Client: The target is the ATP synthase epsilon chain from the Terrabacteria group.

Target sequence: MKLSIVTPKGLSFEGEVDHIVVDGDNGQLAILKNHIPIVVSIRDGFVKHVIDNEELFHVIYGGLLEFNDNVVTVIAQETVAGKTLEDAKKSLEEIRKNQKEANRKFSMDFSEMERDLALNLKKIQASKL

Starting binder: MSEEERRRAERLPRLKAKVIRIARRHVKAYKKAEKDGSEEAKAEAESIAEELLEALEELQRSQ

This is the structural model for those sequences.
Amino acid sequence: MKLSIVTPKGLSFEGEVDHIVVDGDNGQLAILKNHIPIVVSIRDGFVKHVIDNEELFHVIYGGLLEFNDNVVTVIAQETVAGKTLEDAKKSLEEIRKNQKEANRKFSMDFSEMERDLALNLKKIQASKL
Amino acid sequence: MSEEERRRAERLPRLKAKVIRIARRHVKAYKKAEKDGSEEAKAEAESIAEELLEALEELQRSQ
Repeated sequence: MKLSIVTPKGLSFEGEVDHIVVDGDNGQLAILKNHIPIVVSIRDGFVKHVIDNEELFHVIYGGLLEFNDNVVTVIAQETVAGKTLEDAKKSLEEIRKNQKEANRKFSMDFSEMERDLALNLKKIQASKL
Repeated sequence: MSEEERRRAERLPRLKAKVIRIARRHVKAYKKAEKDGSEEAKAEAESIAEELLEALEELQRSQ
């Protein structure tokens, strides 16, 4: 099934996954292929999936998840990926701090968001060493 | 159930549907801006991004 993660800054993730676990407003739920249509509120939670036998967490702030026709769409104000929930939360904290500084100096644009995401992914990969 | 509680319960599904609808428009405009690169396509994507943020903020306040 397809997973798409959408923020106002654009499409922050798109990929094929076997299943996901969502931690939303009413607790955790697993969504697999051919699950019934559902909408899940995610005020402050996460979406987890496995790619190439590695878990990836997407911390979600201020959003919701729609599942329909084997497509999962997560729509949120802010998202951050990490290999663990703790790493993703730390990365979100760093991004929000840097975003405050950037907003004072520069207007937000898509190029800076892409660079910040790439830097966070490099930090996650380096922490494995 | 108070009239206010009833209106809030009716409004929440509409807000969720609105967020989903705007998000679909946003993805389409975002991908078009990446391919096209014109200032017009970028401006449209930015306008829809603002609509999406406002809808997400309204949703957050309503939950």

Consultant: All structures and outcomes here are computed predictions about the interface, not measurements.

Client: What does the binder swap L56V do?

Consultant: It is predicted to impair binding severely. In the binder's second helix, L56 nestles against target P8, I75, A76 and Q77. With valine, no reliable pose emerges, perhaps because its shorter side chain cannot span that patch.

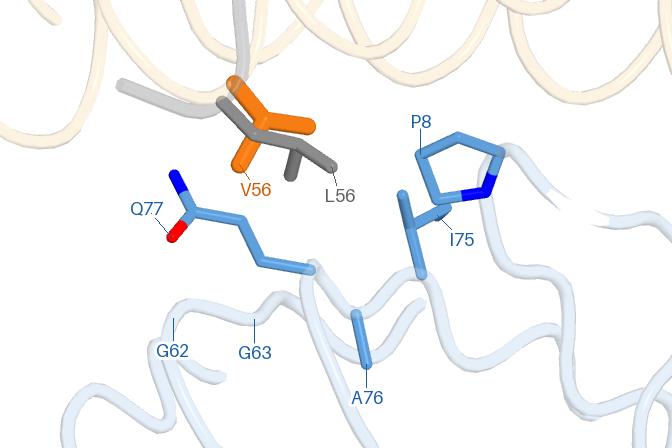
L56V near target P8, I75, A76 and Q77, with the old side chain gray, the new one orange and target residues blue. Throughout, dashed lines are the polar contacts of just the one model drawn; the text follows the consensus of the predictions, so the two can differ.

Client: And H26L+Q60W?

Consultant: Predicted binding is weaker. Binder H26, in the first helix, hydrogen-bonds to the backbone of target T7 and P8 and touches P8 and G10; leucine trades all that for target V6. In the second helix, tryptophan at 60 leaves target R43 for G62 and G63. Neither swap can be blamed alone.

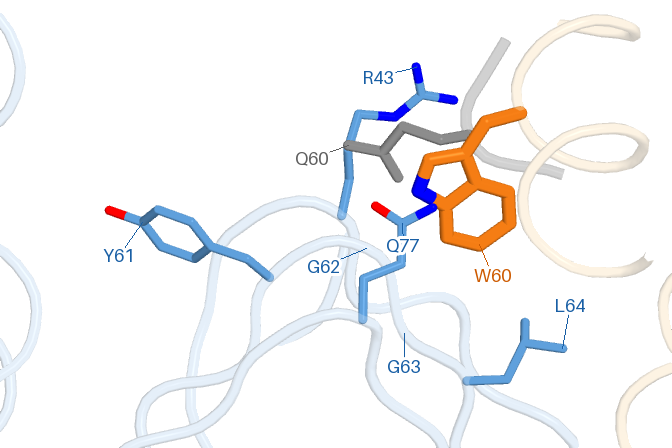
Q60W beside target R43, G62 and G63.

Client: How about L56F?

Consultant: The modelled interface deteriorates sharply. The ring keeps target I75, A76 and Q77 and reaches G62 and G63, but loses P8, while binder V19 and I20 come off target I75. The extra bulk may disturb the surrounding fit.

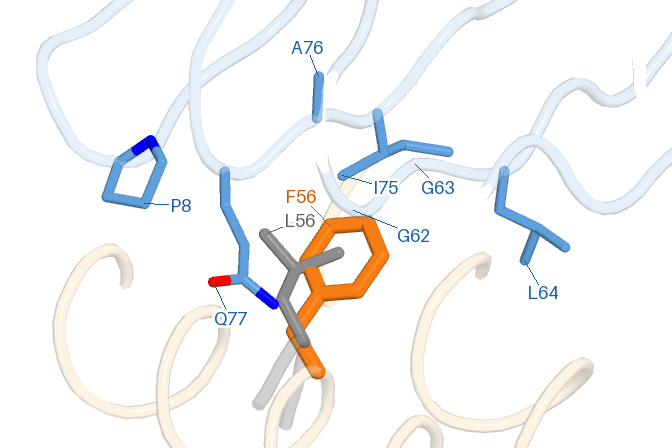
L56F among target P8, G62, G63, I75 and Q77.

Client: What about L56W?

Consultant: Predicted affinity is far lower. This variant cannot be placed with confidence, so its contacts are unknown. Tryptophan is plausibly too large for the space leucine fills.

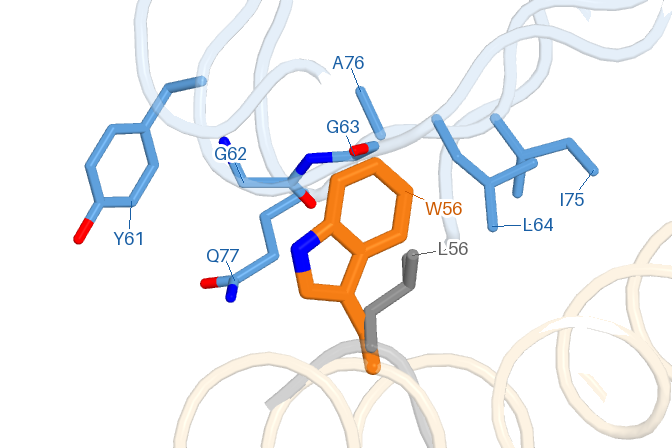
L56W laid onto the earlier design's pose, near target G62, I75 and Q77.

Client: What happens with H26F?

Consultant: This variant is predicted to bind better and becomes the parent sequence. Phenylalanine gives up histidine's hydrogen bonds but keeps target P8 and G10 and adds V6. A flat, nonpolar ring seems to cover this patch well, whereas leucine reaches only V6.

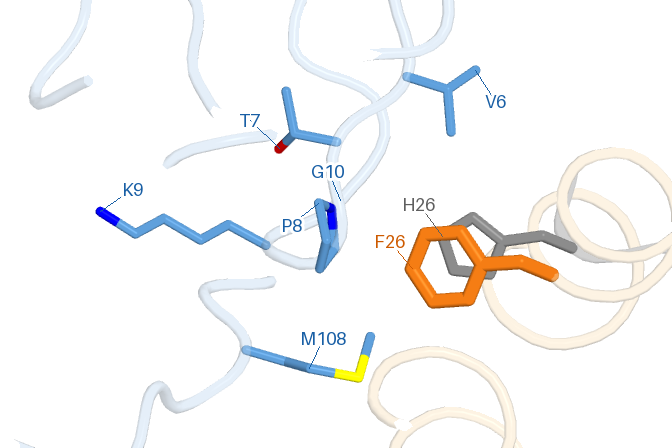
H26F beside target V6, T7, P8 and G10.

Client: And L59F?

Consultant: Predicted binding is about the same, so the swap is not kept. Near the end of the second helix, binder L59 rests on target L64. Phenylalanine also reaches G63, with no evident benefit.

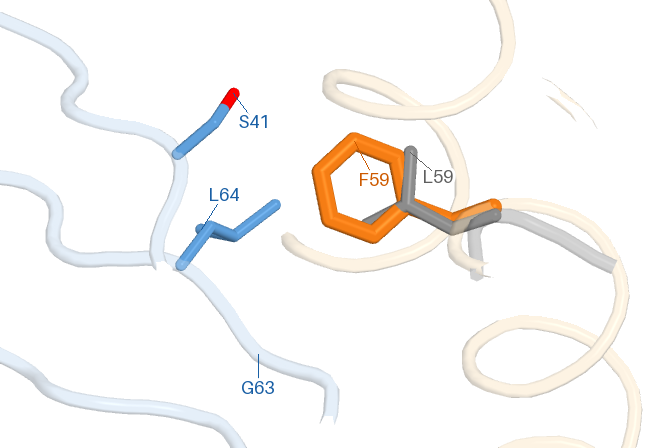
L59F near target S41, G63 and L64.

Client: How does K16H fare?

Consultant: Predicted affinity hardly moves, and binder K16 stays. Both side chains reach from the first helix to hydrogen-bond with target S41 and lie against L64, which may explain the tie despite histidine's added contact with V39.

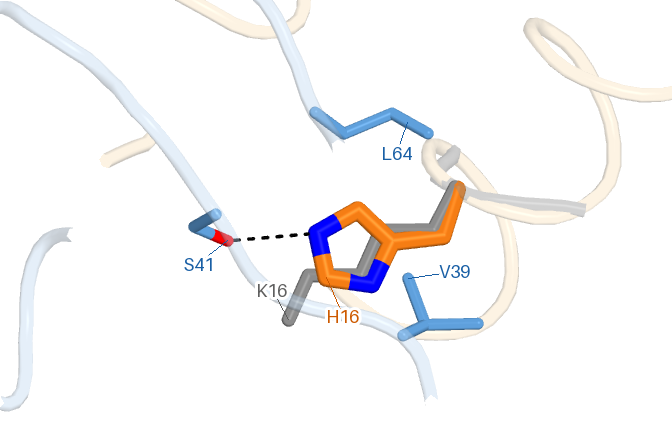
K16H near target V39, S41 and L64, with the old binder laid onto the new pose.

Client: What about P13R+V19I?

Consultant: The modelled interface improves, and both first-helix swaps join the parent sequence. Position 13 has no lasting target contact before or after. I19 meets target L64 and I75, as valine does, while binder L59 and Q60 loosen from target L64 and R43, respectively. Isoleucine may fill the nonpolar space better, and replacing proline may steady the helix, but their contributions cannot be separated.

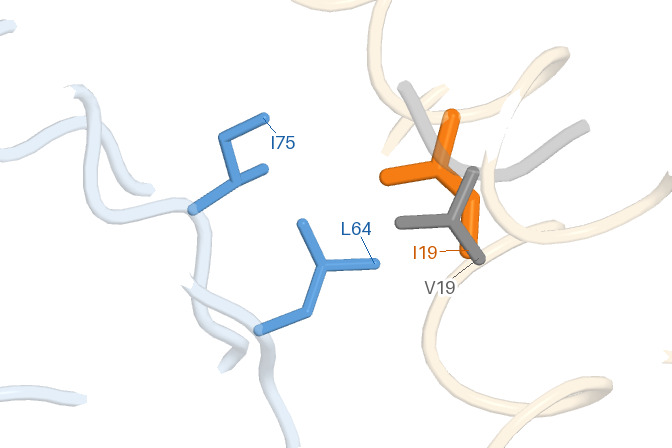
V19I beside target L64 and I75.

Client: What does Q60D do?

Consultant: It leaves predicted binding essentially unchanged and is not carried forward. Binder Q60 now only grazes target R43, Y61, G62 and Q77. Aspartate brushes Y61 and Q77 and forms no salt bridge with R43.

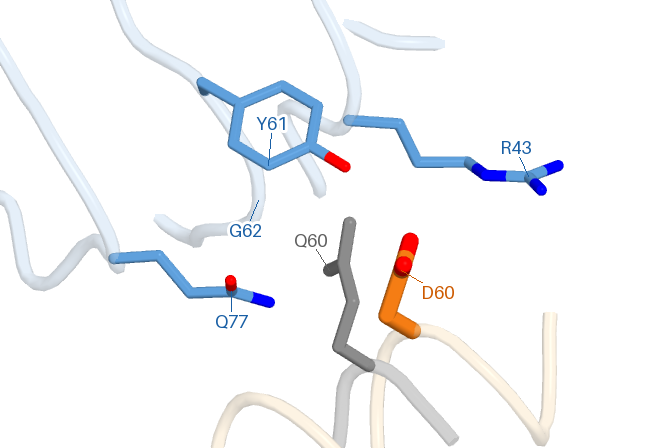
Q60D near target R43, Y61, G62 and Q77.

Client: And L56Y?

Consultant: That variant is predicted to bind much worse. Leucine's fit against target P8, I75, A76 and Q77 gives way to an uncertain pose. With valine and three aromatics all disfavored, the site appears selective for leucine's size and shape.

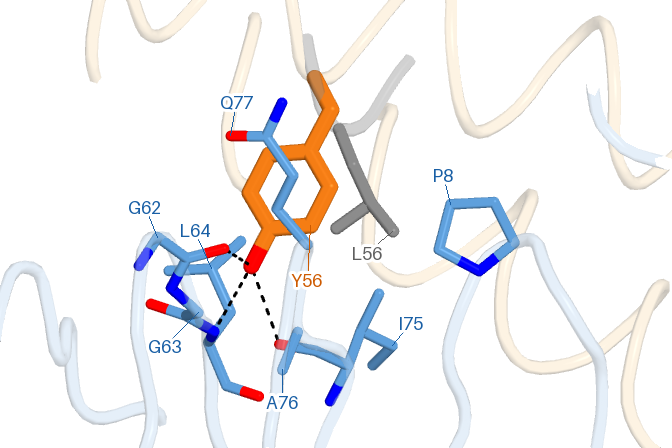
L56Y among target P8, I75, A76 and Q77.

Client: How about E39D?

Consultant: The modelled interface is much as before, so the parent sequence stands. Neither acidic side chain at this second-helix position keeps in touch with the target.

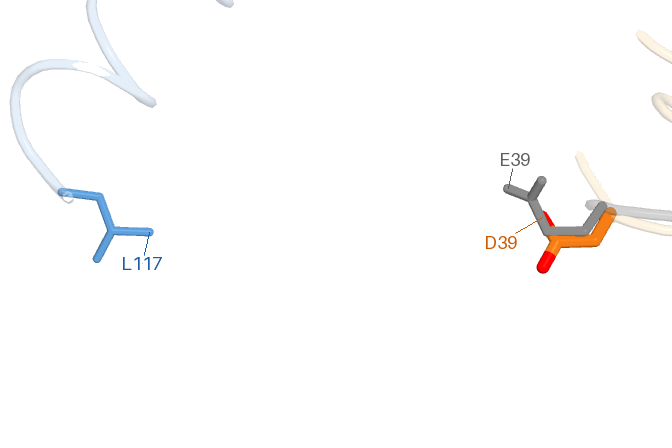
E39D shown with target L117.

Client: What comes of Q60L?

Consultant: Predicted affinity stays level, and glutamine is retained. Leucine settles against target R43 and Y61, which glutamine merely skims. Together with Q60D, this suggests that binder position 60 contributes little.

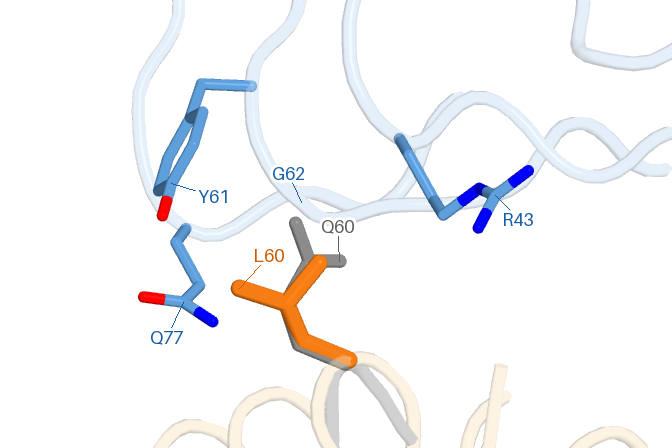
Q60L beside target R43, Y61, G62 and Q77.

Client: And E39H+L52V?

Consultant: The pair is predicted to impair binding. Binder position 39 still makes no consistent contact. Also in the second helix, valine at 52 keeps leucine's partners, target P8 and I75, but binder L56 loses P8. That casts suspicion on L52V, though this variant cannot settle it.

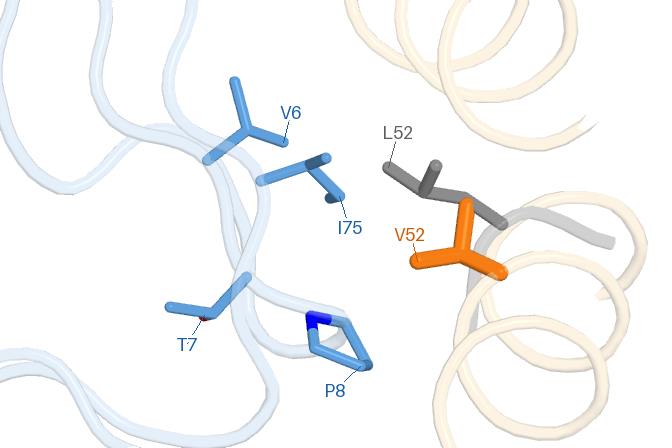
L52V near target V6, T7, P8 and I75.

Client: What about A49L?

Consultant: Predicted binding is far weaker. Binder A49, in the second helix, sits against target P8. Leucine instead meets G10 and M108, and the pose shifts: binder L52 and L56 lose target P8, and binder V27 loses target V6. Alanine's small size probably lets the helix approach closely.

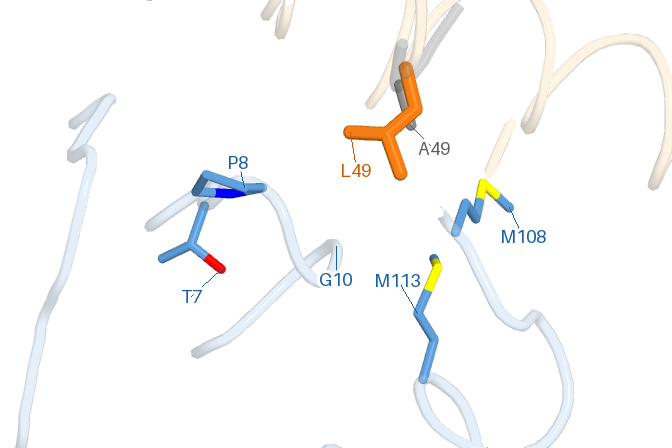
A49L among target P8, G10 and M108.

Client: And L52V by itself?

Consultant: Predicted affinity is lower than for the parent sequence. Here valine only brushes target P8 and I75, and binder L56 again loses P8. This swap could therefore account for the earlier pair's decline, likely because valine lacks leucine's reach.

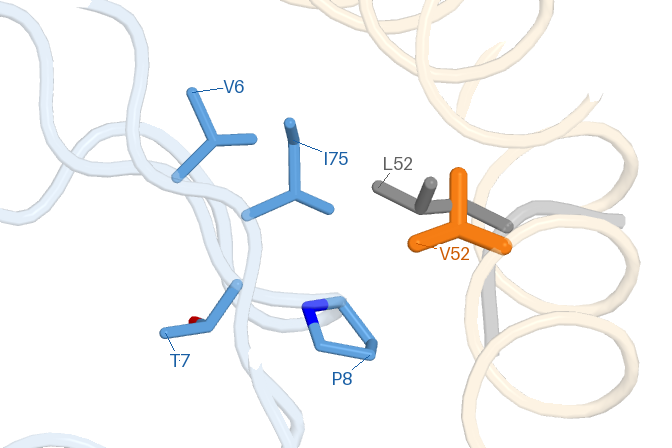
L52V beside target V6, T7, P8 and I75.

Client: How does I19M+E46K turn out?

Consultant: The modelled interface deteriorates, so neither swap is kept. Methionine retains isoleucine's contacts with target L64 and I75. In the second helix, binder E46 has no regular partner, while lysine grazes target F106 and M108; binder Y30 also gains target M113. These contacts do not explain the decline or single out a swap.

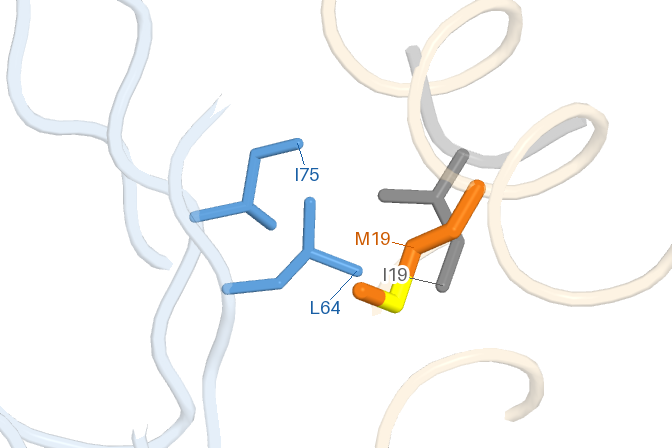
I19M beside target L64 and I75.

Client: Which design is best overall?

Consultant: The one carrying P13R+V19I+H26F, which has a confidently modelled interface and is predicted to bind far better than the start.

Its sequence: MSEEERRRAERLRRLKAKIIRIARRFVKAYKKAEKDGSEEAKAEAESIAEELLEALEELQRSQ

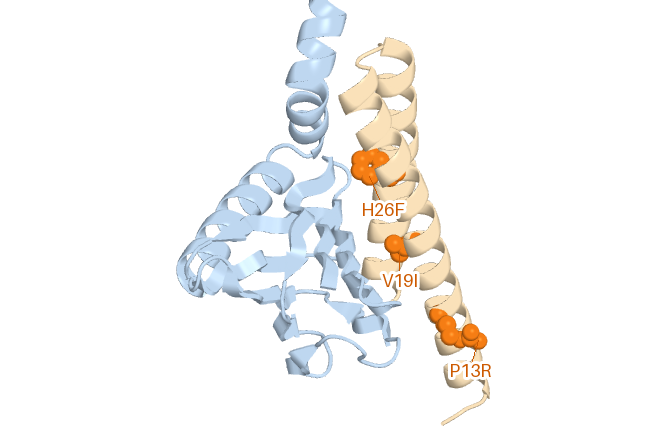
The final complex, with the target pale blue, the binder pale orange and the side chains of P13R+V19I+H26F as orange spheres.

Client: So what does this target want from a binder?

Consultant: The predictions favor closely fitted nonpolar side chains around target P8 and I75. The binder's second helix supplies a small A49 and leucines at 52 and 56, alongside the untested L53. In the first helix, they favor phenylalanine at 26 over target V6, P8 and G10, and isoleucine at 19 against target L64 and I75, though that gain is seen only together with P13R.

Polar contacts complete the modelled interface. Binder K16 and Q63 hydrogen-bond to target S41, and binder R24 and K31 form salt bridges with target E66 and E14, respectively. Of these, only position 16 is varied, and histidine does about as well. Single swaps at binder 39, 59 and 60 make little difference.

For predicted binding, the things to avoid are valine at 52 or 56, an aromatic ring at 56, and leucine's bulk at 49.